# Nanobody variants against a Microbacterium DUF6891 protein

The nanobody covered an acidic helix, the proline-rich loop that follows it and some neighboring aromatic side chains on a DUF6891 domain-containing protein from Microbacterium. Structures and binding outcomes alike were computational estimates, and none was measured.

Target sequence: MGFLDRLFGKNVPAPQAAPLASDPNLAELRRTAQDAVIPGFRDFDEVVQQVQDVHELDDAATAEAVVREVWAERRRVEQGWPSVTEGDRLRTAFAILEARGFVARADFTCCNTCGTAEIDDERTPAPSDETGAPQFREWAYTFFHQQDAERLAEEPAHLFLTFSAFAPLRDLDPGLLAAADVGDEAARSEVWRQTDARVGRIVADALAEAGLPVEWDGDPAHRIVIPLPQWRNRLPGTAPATA

Starting nanobody: QVQLQESGGGLVQPGSSLRLSCAASGFITFNPIMHWVRQAPGKGPEWVSIISKDGTETNYATSVKGRFSISRDNPSKTLYLQMNSLRPEDSAVYYCARINPRLWVFFGLEEAIEYRGQGTQVTVSS

In silico complex, binder last:
């Protein structure tokens, strides 16, 4: 029986290589893979590339093997989850916000500075009129970046949302707006503070409406936090078949 | 370093067509929102057109709507402006540009241009 099995290749003998989890270098690769896989925003190939890049691996096969193991573990864990998870609630909250004229983006760029610089490109041009400036369908945004997403692999998990408007609100106190328009720096700061406070309230309310917990003190200088006992978001697809 | 280079301008008669190109370099992936801007002698810059990052949404200044068409090919990192039914008032140096619209709201278009190329001259005359 064993001789014929070896001839036809049906059963591979018990482990041919060192266990991944026992090697210190492989443990670091595995941790990087877990931080990229568990949030559930990146596809298999993206995670493989990230592990390769972070650890400067020449050999994609090592990164792929580690990611495949982590991906399969996560797919198995998903089978025990309820039909609606925190990931589904976040997608619902973002859909609510997009219907209200937001750009809402998950896992968006590497950090807050990059995200704030790039989120303007996520807008949709709207029909212009005689204003002489381009118009957009969206007036405000929220996002969390890749490093925020990676922290969702921790238990308990905390998700931090950045938010603002693309331009100051024009329906604030007329006296305040008039002062800001003529260059009063304190008035300009207050216009932005009130603008961002309203944006933050809309984001916080959409998260709560979608059934997510929200921690925010109402101060737009502070990011909105979603505190969770654990983060459950189903992977965005299947691993490519092994060759 | 991002670099933009416009081409395709020339001297043409009224009613003619021209196609402008903008070659971009210094991007790993070319997908920012892009604009065409033009500047006639002795005047400030004038916004012409905008295109979304995937090329599916566009808009135009009233003065060129229906005559001009913006497009992009992201794999080749190239932006285009098809200009039909050209008029003498379309004569200008044309630039592809990246614009910060937040600065435009407060400080006007010239201040809001983050980067552009050297431009390509379009002259429409009899």

Residues are numbered sequentially along each chain, not by an antibody scheme. In the starting model, binder Arg102, Arg98 and Lys53 paired with target Asp120, Asp121 and Glu122, respectively. CDR2 lay along target Thr124 to Pro127, while binder His35, Trp47 and Trp104 gathered around target Pro134. Each step was made from, and compared with, the current lead, initially this design.

## Step 1: Arg102 to Val

Changing Arg102 to Val in CDR3 was predicted to impair binding. Arginine had formed a salt bridge with target Asp120 and rested against Phe166, whereas the short, neutral valine only grazed Phe166. Binder Tyr60 also lost its backbone hydrogen bond to target Ser128, and binder Trp104 left target Gly132. The loss of charge and reach was the likely cause.

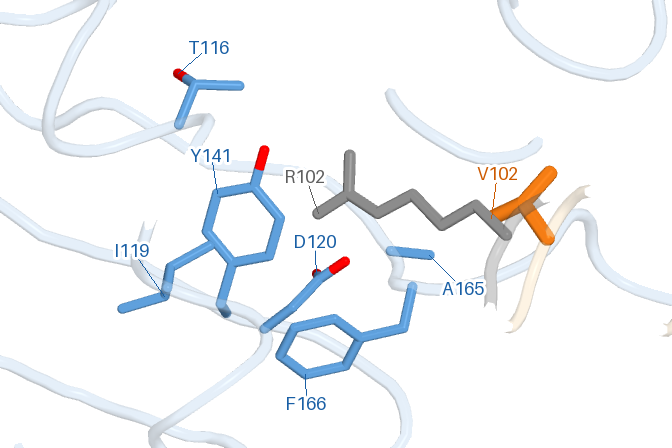
Arg102 to Val, with the old side chain gray, the new one orange and target residues, including Asp120 and Phe166, blue. These views use one predicted model apiece and draw its polar contacts as dashes; the text follows the consensus of the predictions, so the two can differ.

## Step 2: Asn59 to Leu

The CDR2 mutation Asn59 to Leu ranked worse. Asparagine had hydrogen-bonded to the backbone of target Ala126 and touched Pro127. Leucine spread over target Pro125, Ala126 and Pro127 but could not make that bond, and the contacts with target Ser128 and Gly132 again disappeared. Broader nonpolar contact apparently did not compensate for the hydrogen bonds.

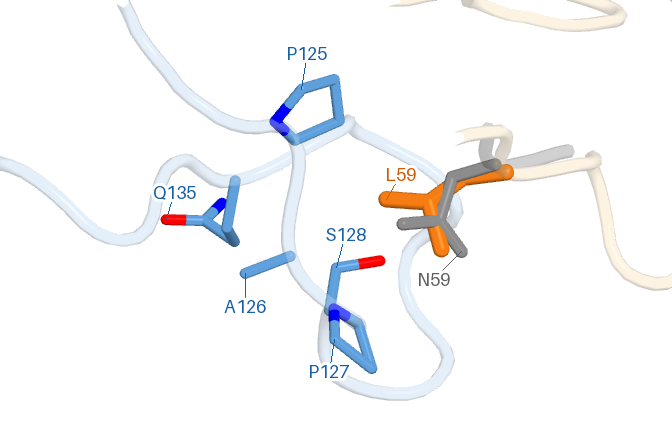
Asn59 to Leu beside target Pro125, Ala126, Pro127 and Ser128.

## Step 3: Ile33 to Arg and Lys53 to Ile

Together, Ile33 to Arg in CDR1 and Lys53 to Ile in CDR2 ranked far worse. Ile33 had leaned on target Asp121 and made a backbone hydrogen bond to it, while Lys53 had paired with target Glu122. The variant could not be placed reliably. Crowding by arginine or loss of the lysine's charge might have been responsible, but the two were not separated.

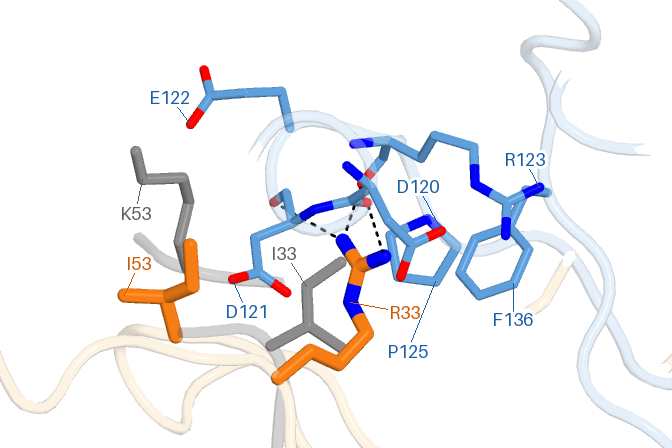
Ile33 to Arg and Lys53 to Ile near target Asp121, Glu122 and Arg123.

## Step 4: Glu57 to Leu and Arg102 to Ile

Combining Glu57 to Leu in CDR2 with Arg102 to Ile was predicted to impair binding severely. Glu57 had lain against target Thr124 and Pro125 and formed a salt bridge with Arg137, and binder Arg102 had paired with target Asp120. Neither replacement could form a salt bridge, although without a dependable model of the complex this explanation remained tentative.

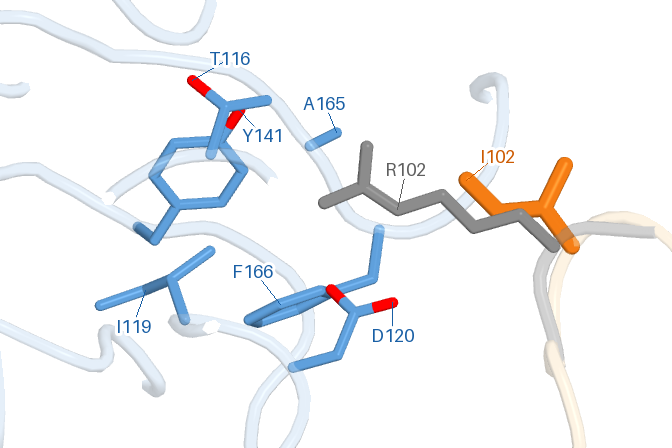
Arg102 to Ile, laid onto the earlier design's pose, near target Asp120 and Phe166.

## Step 5: Glu57 to Ser and Trp104 to Phe

The variant carrying Glu57 to Ser and, in CDR3, Trp104 to Phe ranked better and became the current lead. Serine kept contact with target Pro125 but gave up Thr124 and the Arg137 salt bridge. Phenylalanine stayed on target Ala133 and Pro134 without reaching Gly132, and binder Pro101 lost contact with target Phe136. These losses did not explain the gain, though they suggested that the Arg137 pairing was dispensable.

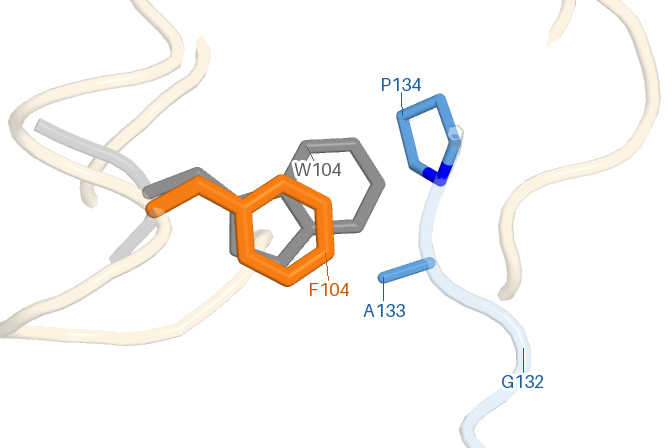
Trp104 to Phe beside target Gly132, Ala133 and Pro134.

## Step 6: Phe106 to Met and Phe107 to Tyr

Two CDR3 mutations, Phe106 to Met and Phe107 to Tyr, were together predicted to improve binding, and both were carried forward. Phe106 had rested on target Pro168, whereas methionine only brushed target Arg188. Binder residue 107 made no lasting contact in either form.

Elsewhere, binder Pro101 gained contacts with target Asp120 and Phe136, while it and binder Ile33 lost target Arg123. CDR3 may have settled more favorably, but neither mutation could be credited alone.

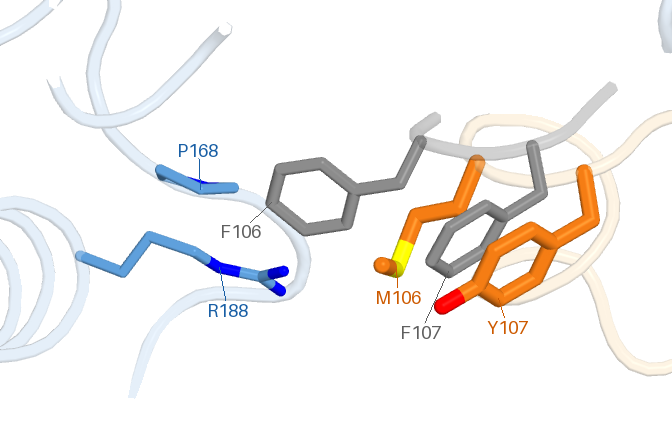
Phe106 to Met and Phe107 to Tyr, with target Pro168 and Arg188.

## Step 7: Ser57 to Trp and Arg98 to Tyr

Pairing Ser57 to Trp with the CDR3 mutation Arg98 to Tyr gave a variant that ranked far worse. Serine had sat against target Pro125, and arginine had formed a salt bridge with target Asp121. No convincing bound arrangement emerged. The bulky indole may have crowded the target loop, and tyrosine offered no positive charge to the helix.

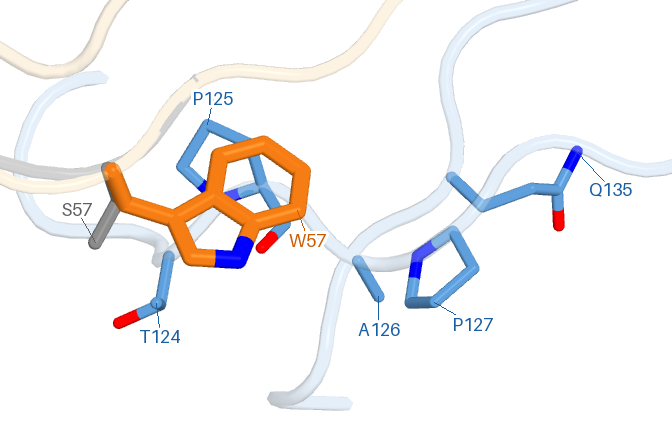
Ser57 to Trp, laid onto the earlier design's pose, beside target Thr124, Pro125 and Ala126.

## Step 8: Pro32 to Lys

In CDR1, Pro32 to Lys was predicted to improve binding and joined the current lead. Proline had scarcely reached target Asp121, while lysine lay against it and formed a salt bridge. A flexible, positive side chain plausibly suited this acidic helix, though removing proline's backbone constraint could also have helped.

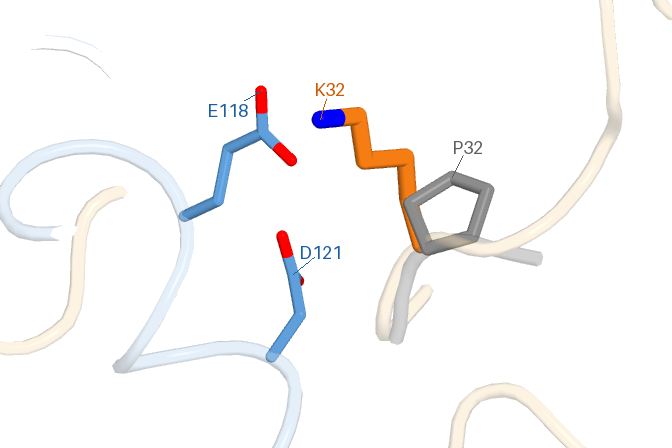
Pro32 to Lys near target Glu118 and Asp121.

## Step 9: Ile51 to Tyr and Arg102 to Met

With Ile51 to Tyr in CDR2 and Arg102 to Met, the design ranked far worse. Ile51 had only skimmed target Pro125, and tyrosine found no consistent partner. Methionine met target Phe166 and Trp192 but abandoned Asp120, and binder Pro101 lost target Phe136. Nonpolar contact seemed a poor substitute for the salt bridge, although the tyrosine may have carried its own cost.

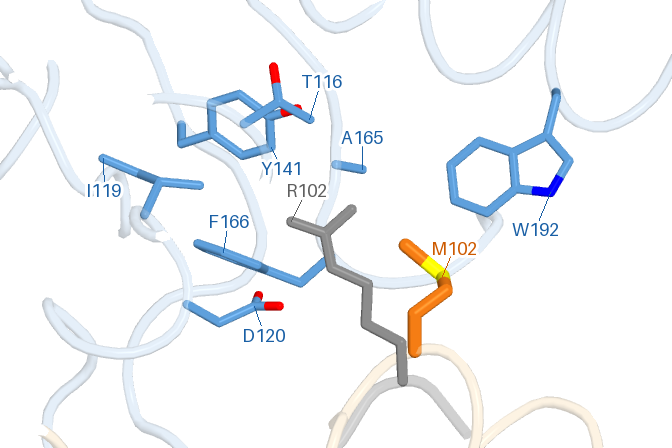
Arg102 to Met with target Asp120, Phe166 and Trp192.

## Step 10: Ser52 to Val

Ser52 to Val in CDR2 left the ranking about the same and was not kept. Both side chains touched target Pro125, suggesting that the hydroxyl was not essential. Binder Lys32, Trp47 and Asn59 lost packing against target Asp121, Ser128 and Ala126, respectively, with no evident penalty.

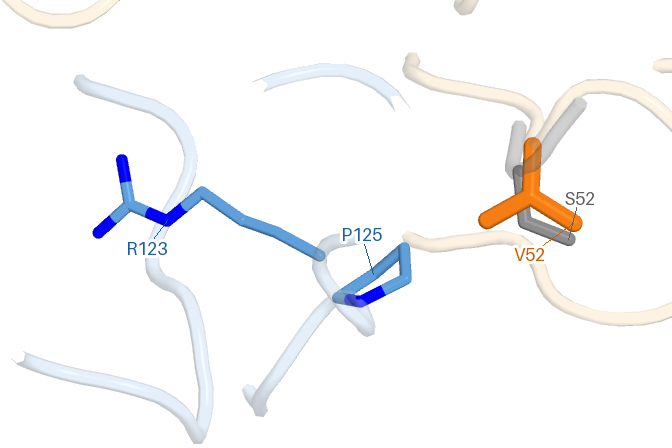
Ser52 to Val beside target Arg123 and Pro125.

## Step 11: Arg98 to Leu

On its own, Arg98 to Leu was predicted to impair binding. The salt bridge with target Asp121 vanished, and leucine made no stable contact in its place. Binder Arg102 also stopped packing against target Asp120. Consistent with the tyrosine variant in step 7, this position appeared to need a long, positive side chain.

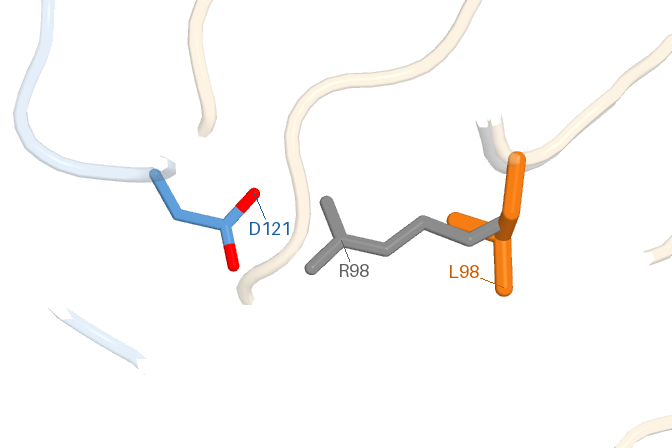
Arg98 to Leu with target Asp121.

## Step 12: Lys32 to His and Arg102 to Ile

The double mutation Lys32 to His and Arg102 to Ile ranked far worse. Histidine stayed against target Asp121, with a hydrogen bond replacing the salt bridge. Isoleucine lost target Asp120 and hardly reached Phe166, while binder Ile33 regained target Arg123. Removing both charge pairs probably drove the decline, in unknown proportions.

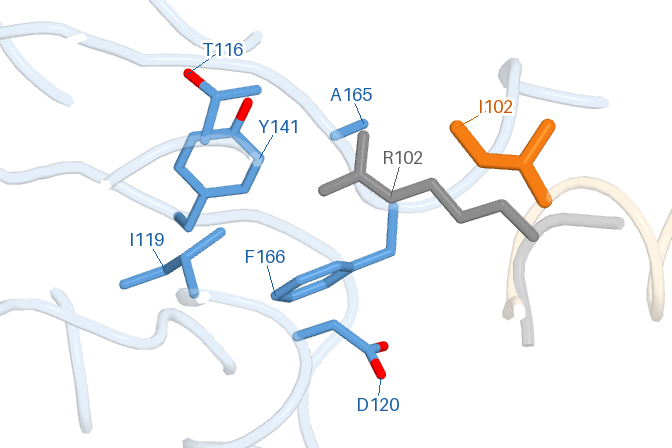
Arg102 to Ile near target Asp120, Tyr141 and Phe166.

## Step 13: Ser52 to Asn

Predicted binding was essentially unchanged by Ser52 to Asn, so the current lead kept serine. Asparagine rested on target Pro125, as serine and valine had. The site seemed to accept modestly sized side chains, whether polar or nonpolar.

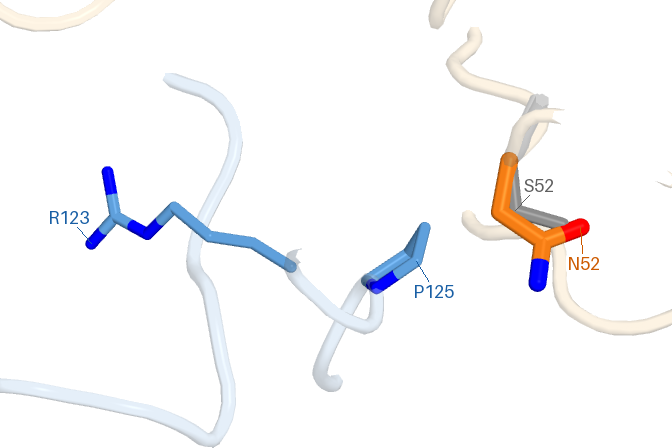
Ser52 to Asn beside target Arg123 and Pro125.

## Step 14: Ser57 to Val and Met106 to Gly

Ser57 to Val combined with Met106 to Gly ranked worse. Valine kept target Pro125 and added Thr124, while neither methionine nor glycine held a persistent contact. Binder Ile33 picked up target Arg123, but binder Arg102 lost its packing against target Asp120. Glycine may have loosened CDR3, though the contacts did not identify which mutation was at fault.

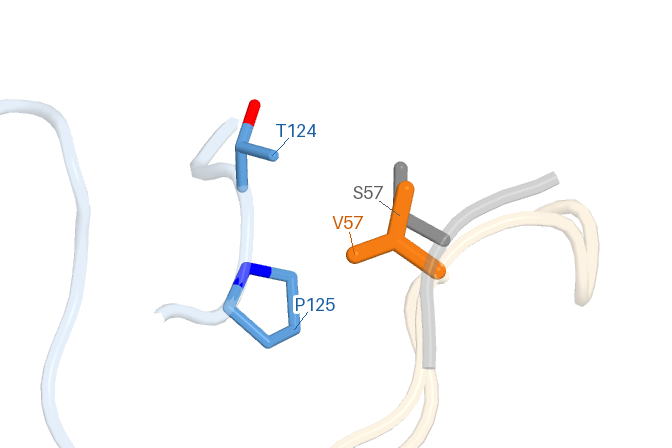
Ser57 to Val beside target Thr124 and Pro125.

## Step 15: Asn59 to Leu and Arg102 to Phe

Introducing Asn59 to Leu with Arg102 to Phe was predicted to impair binding greatly. Leucine again traded the hydrogen bond to target Ala126 for nonpolar contact along the loop. Phenylalanine lay against target Ala167 and Pro168, away from Asp120. Binder His35 lost target Pro134, and binder Trp47 lost target Ser128 and Ala133. Given steps 1 and 2, both mutations probably contributed.

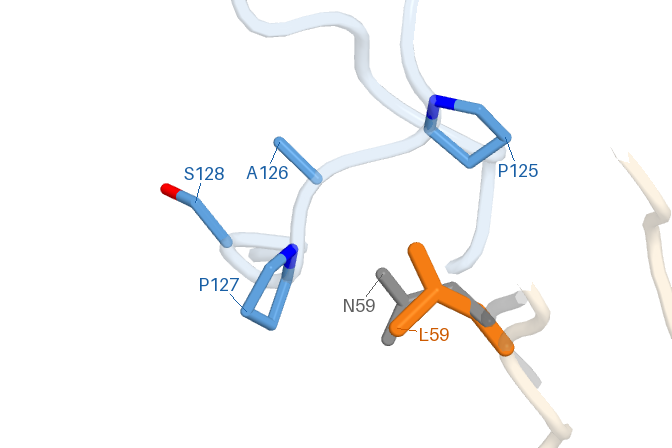
Asn59 to Leu along target Pro125, Ala126, Pro127 and Ser128.

## Step 16: Asn31 to Tyr

The CDR1 mutation Asn31 to Tyr ranked about level with the current lead and was not retained. Asparagine had marginal contact with target Asp121, and tyrosine had none that lasted. Binder Lys32 lost its salt bridge to target Asp121 without a clear cost, so that bridge may not have been the whole explanation for step 8.

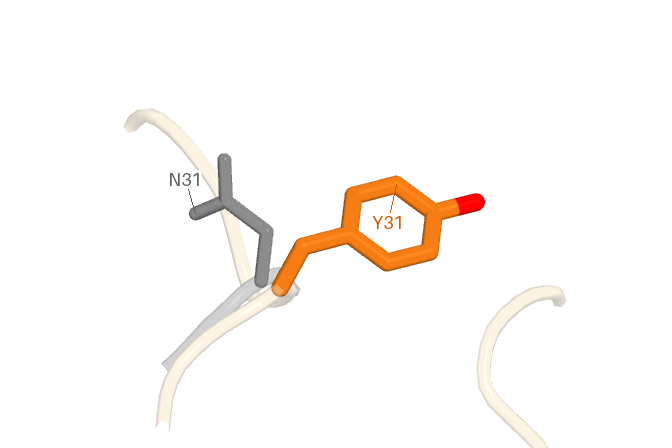
Asn31 to Tyr, with no target residue close enough to be drawn.

## The best-ranked design

The lead from step 8 was best overall, ranking far better than the start with a confidently predicted interface. It carried Pro32 to Lys, Glu57 to Ser, Trp104 to Phe, Phe106 to Met and Phe107 to Tyr.

Final nanobody: QVQLQESGGGLVQPGSSLRLSCAASGFITFNKIMHWVRQAPGKGPEWVSIISKDGTSTNYATSVKGRFSISRDNPSKTLYLQMNSLRPEDSAVYYCARINPRLFVMYGLEEAIEYRGQGTQVTVSS

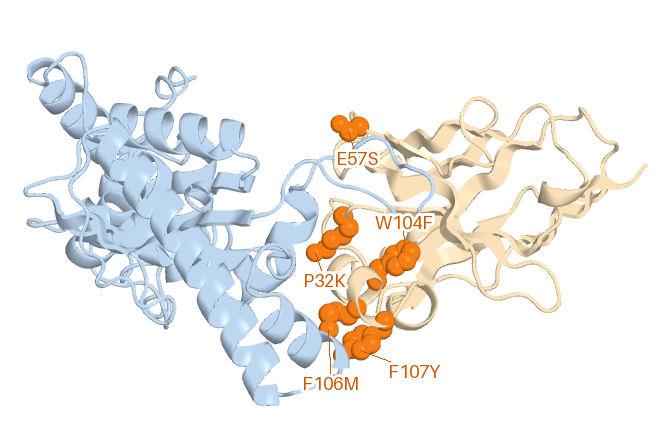
The final complex, with the target pale blue, the binder pale orange and side chains that differ from the start as orange spheres.

## What the predictions favored

Against target Asp120 and Asp121, the predictions favored long, positive side chains: binder Arg102, Arg98 and Lys32. Binder Ile33 and Lys53 also engaged this helix, the lysine pairing with target Glu122, but they were only tested together.

Along the target loop, the preferred design used binder Asn59 and the Tyr60 backbone for hydrogen bonds. Binder Ile50, Ser52 and Ser57 covered target Pro125, and binder His35, Trp47 and Phe104 set rings against target Pro134. Ser57 with Phe104, and Met106 with Tyr107, were supported only as pairs, while binder positions 31 and 52 tolerated the mutations tried.

The predictions argued chiefly against exchanging Arg98, Arg102 or Asn59 for hydrophobic or aromatic residues. Every variant that did so ranked worse, even when it gained nonpolar contacts.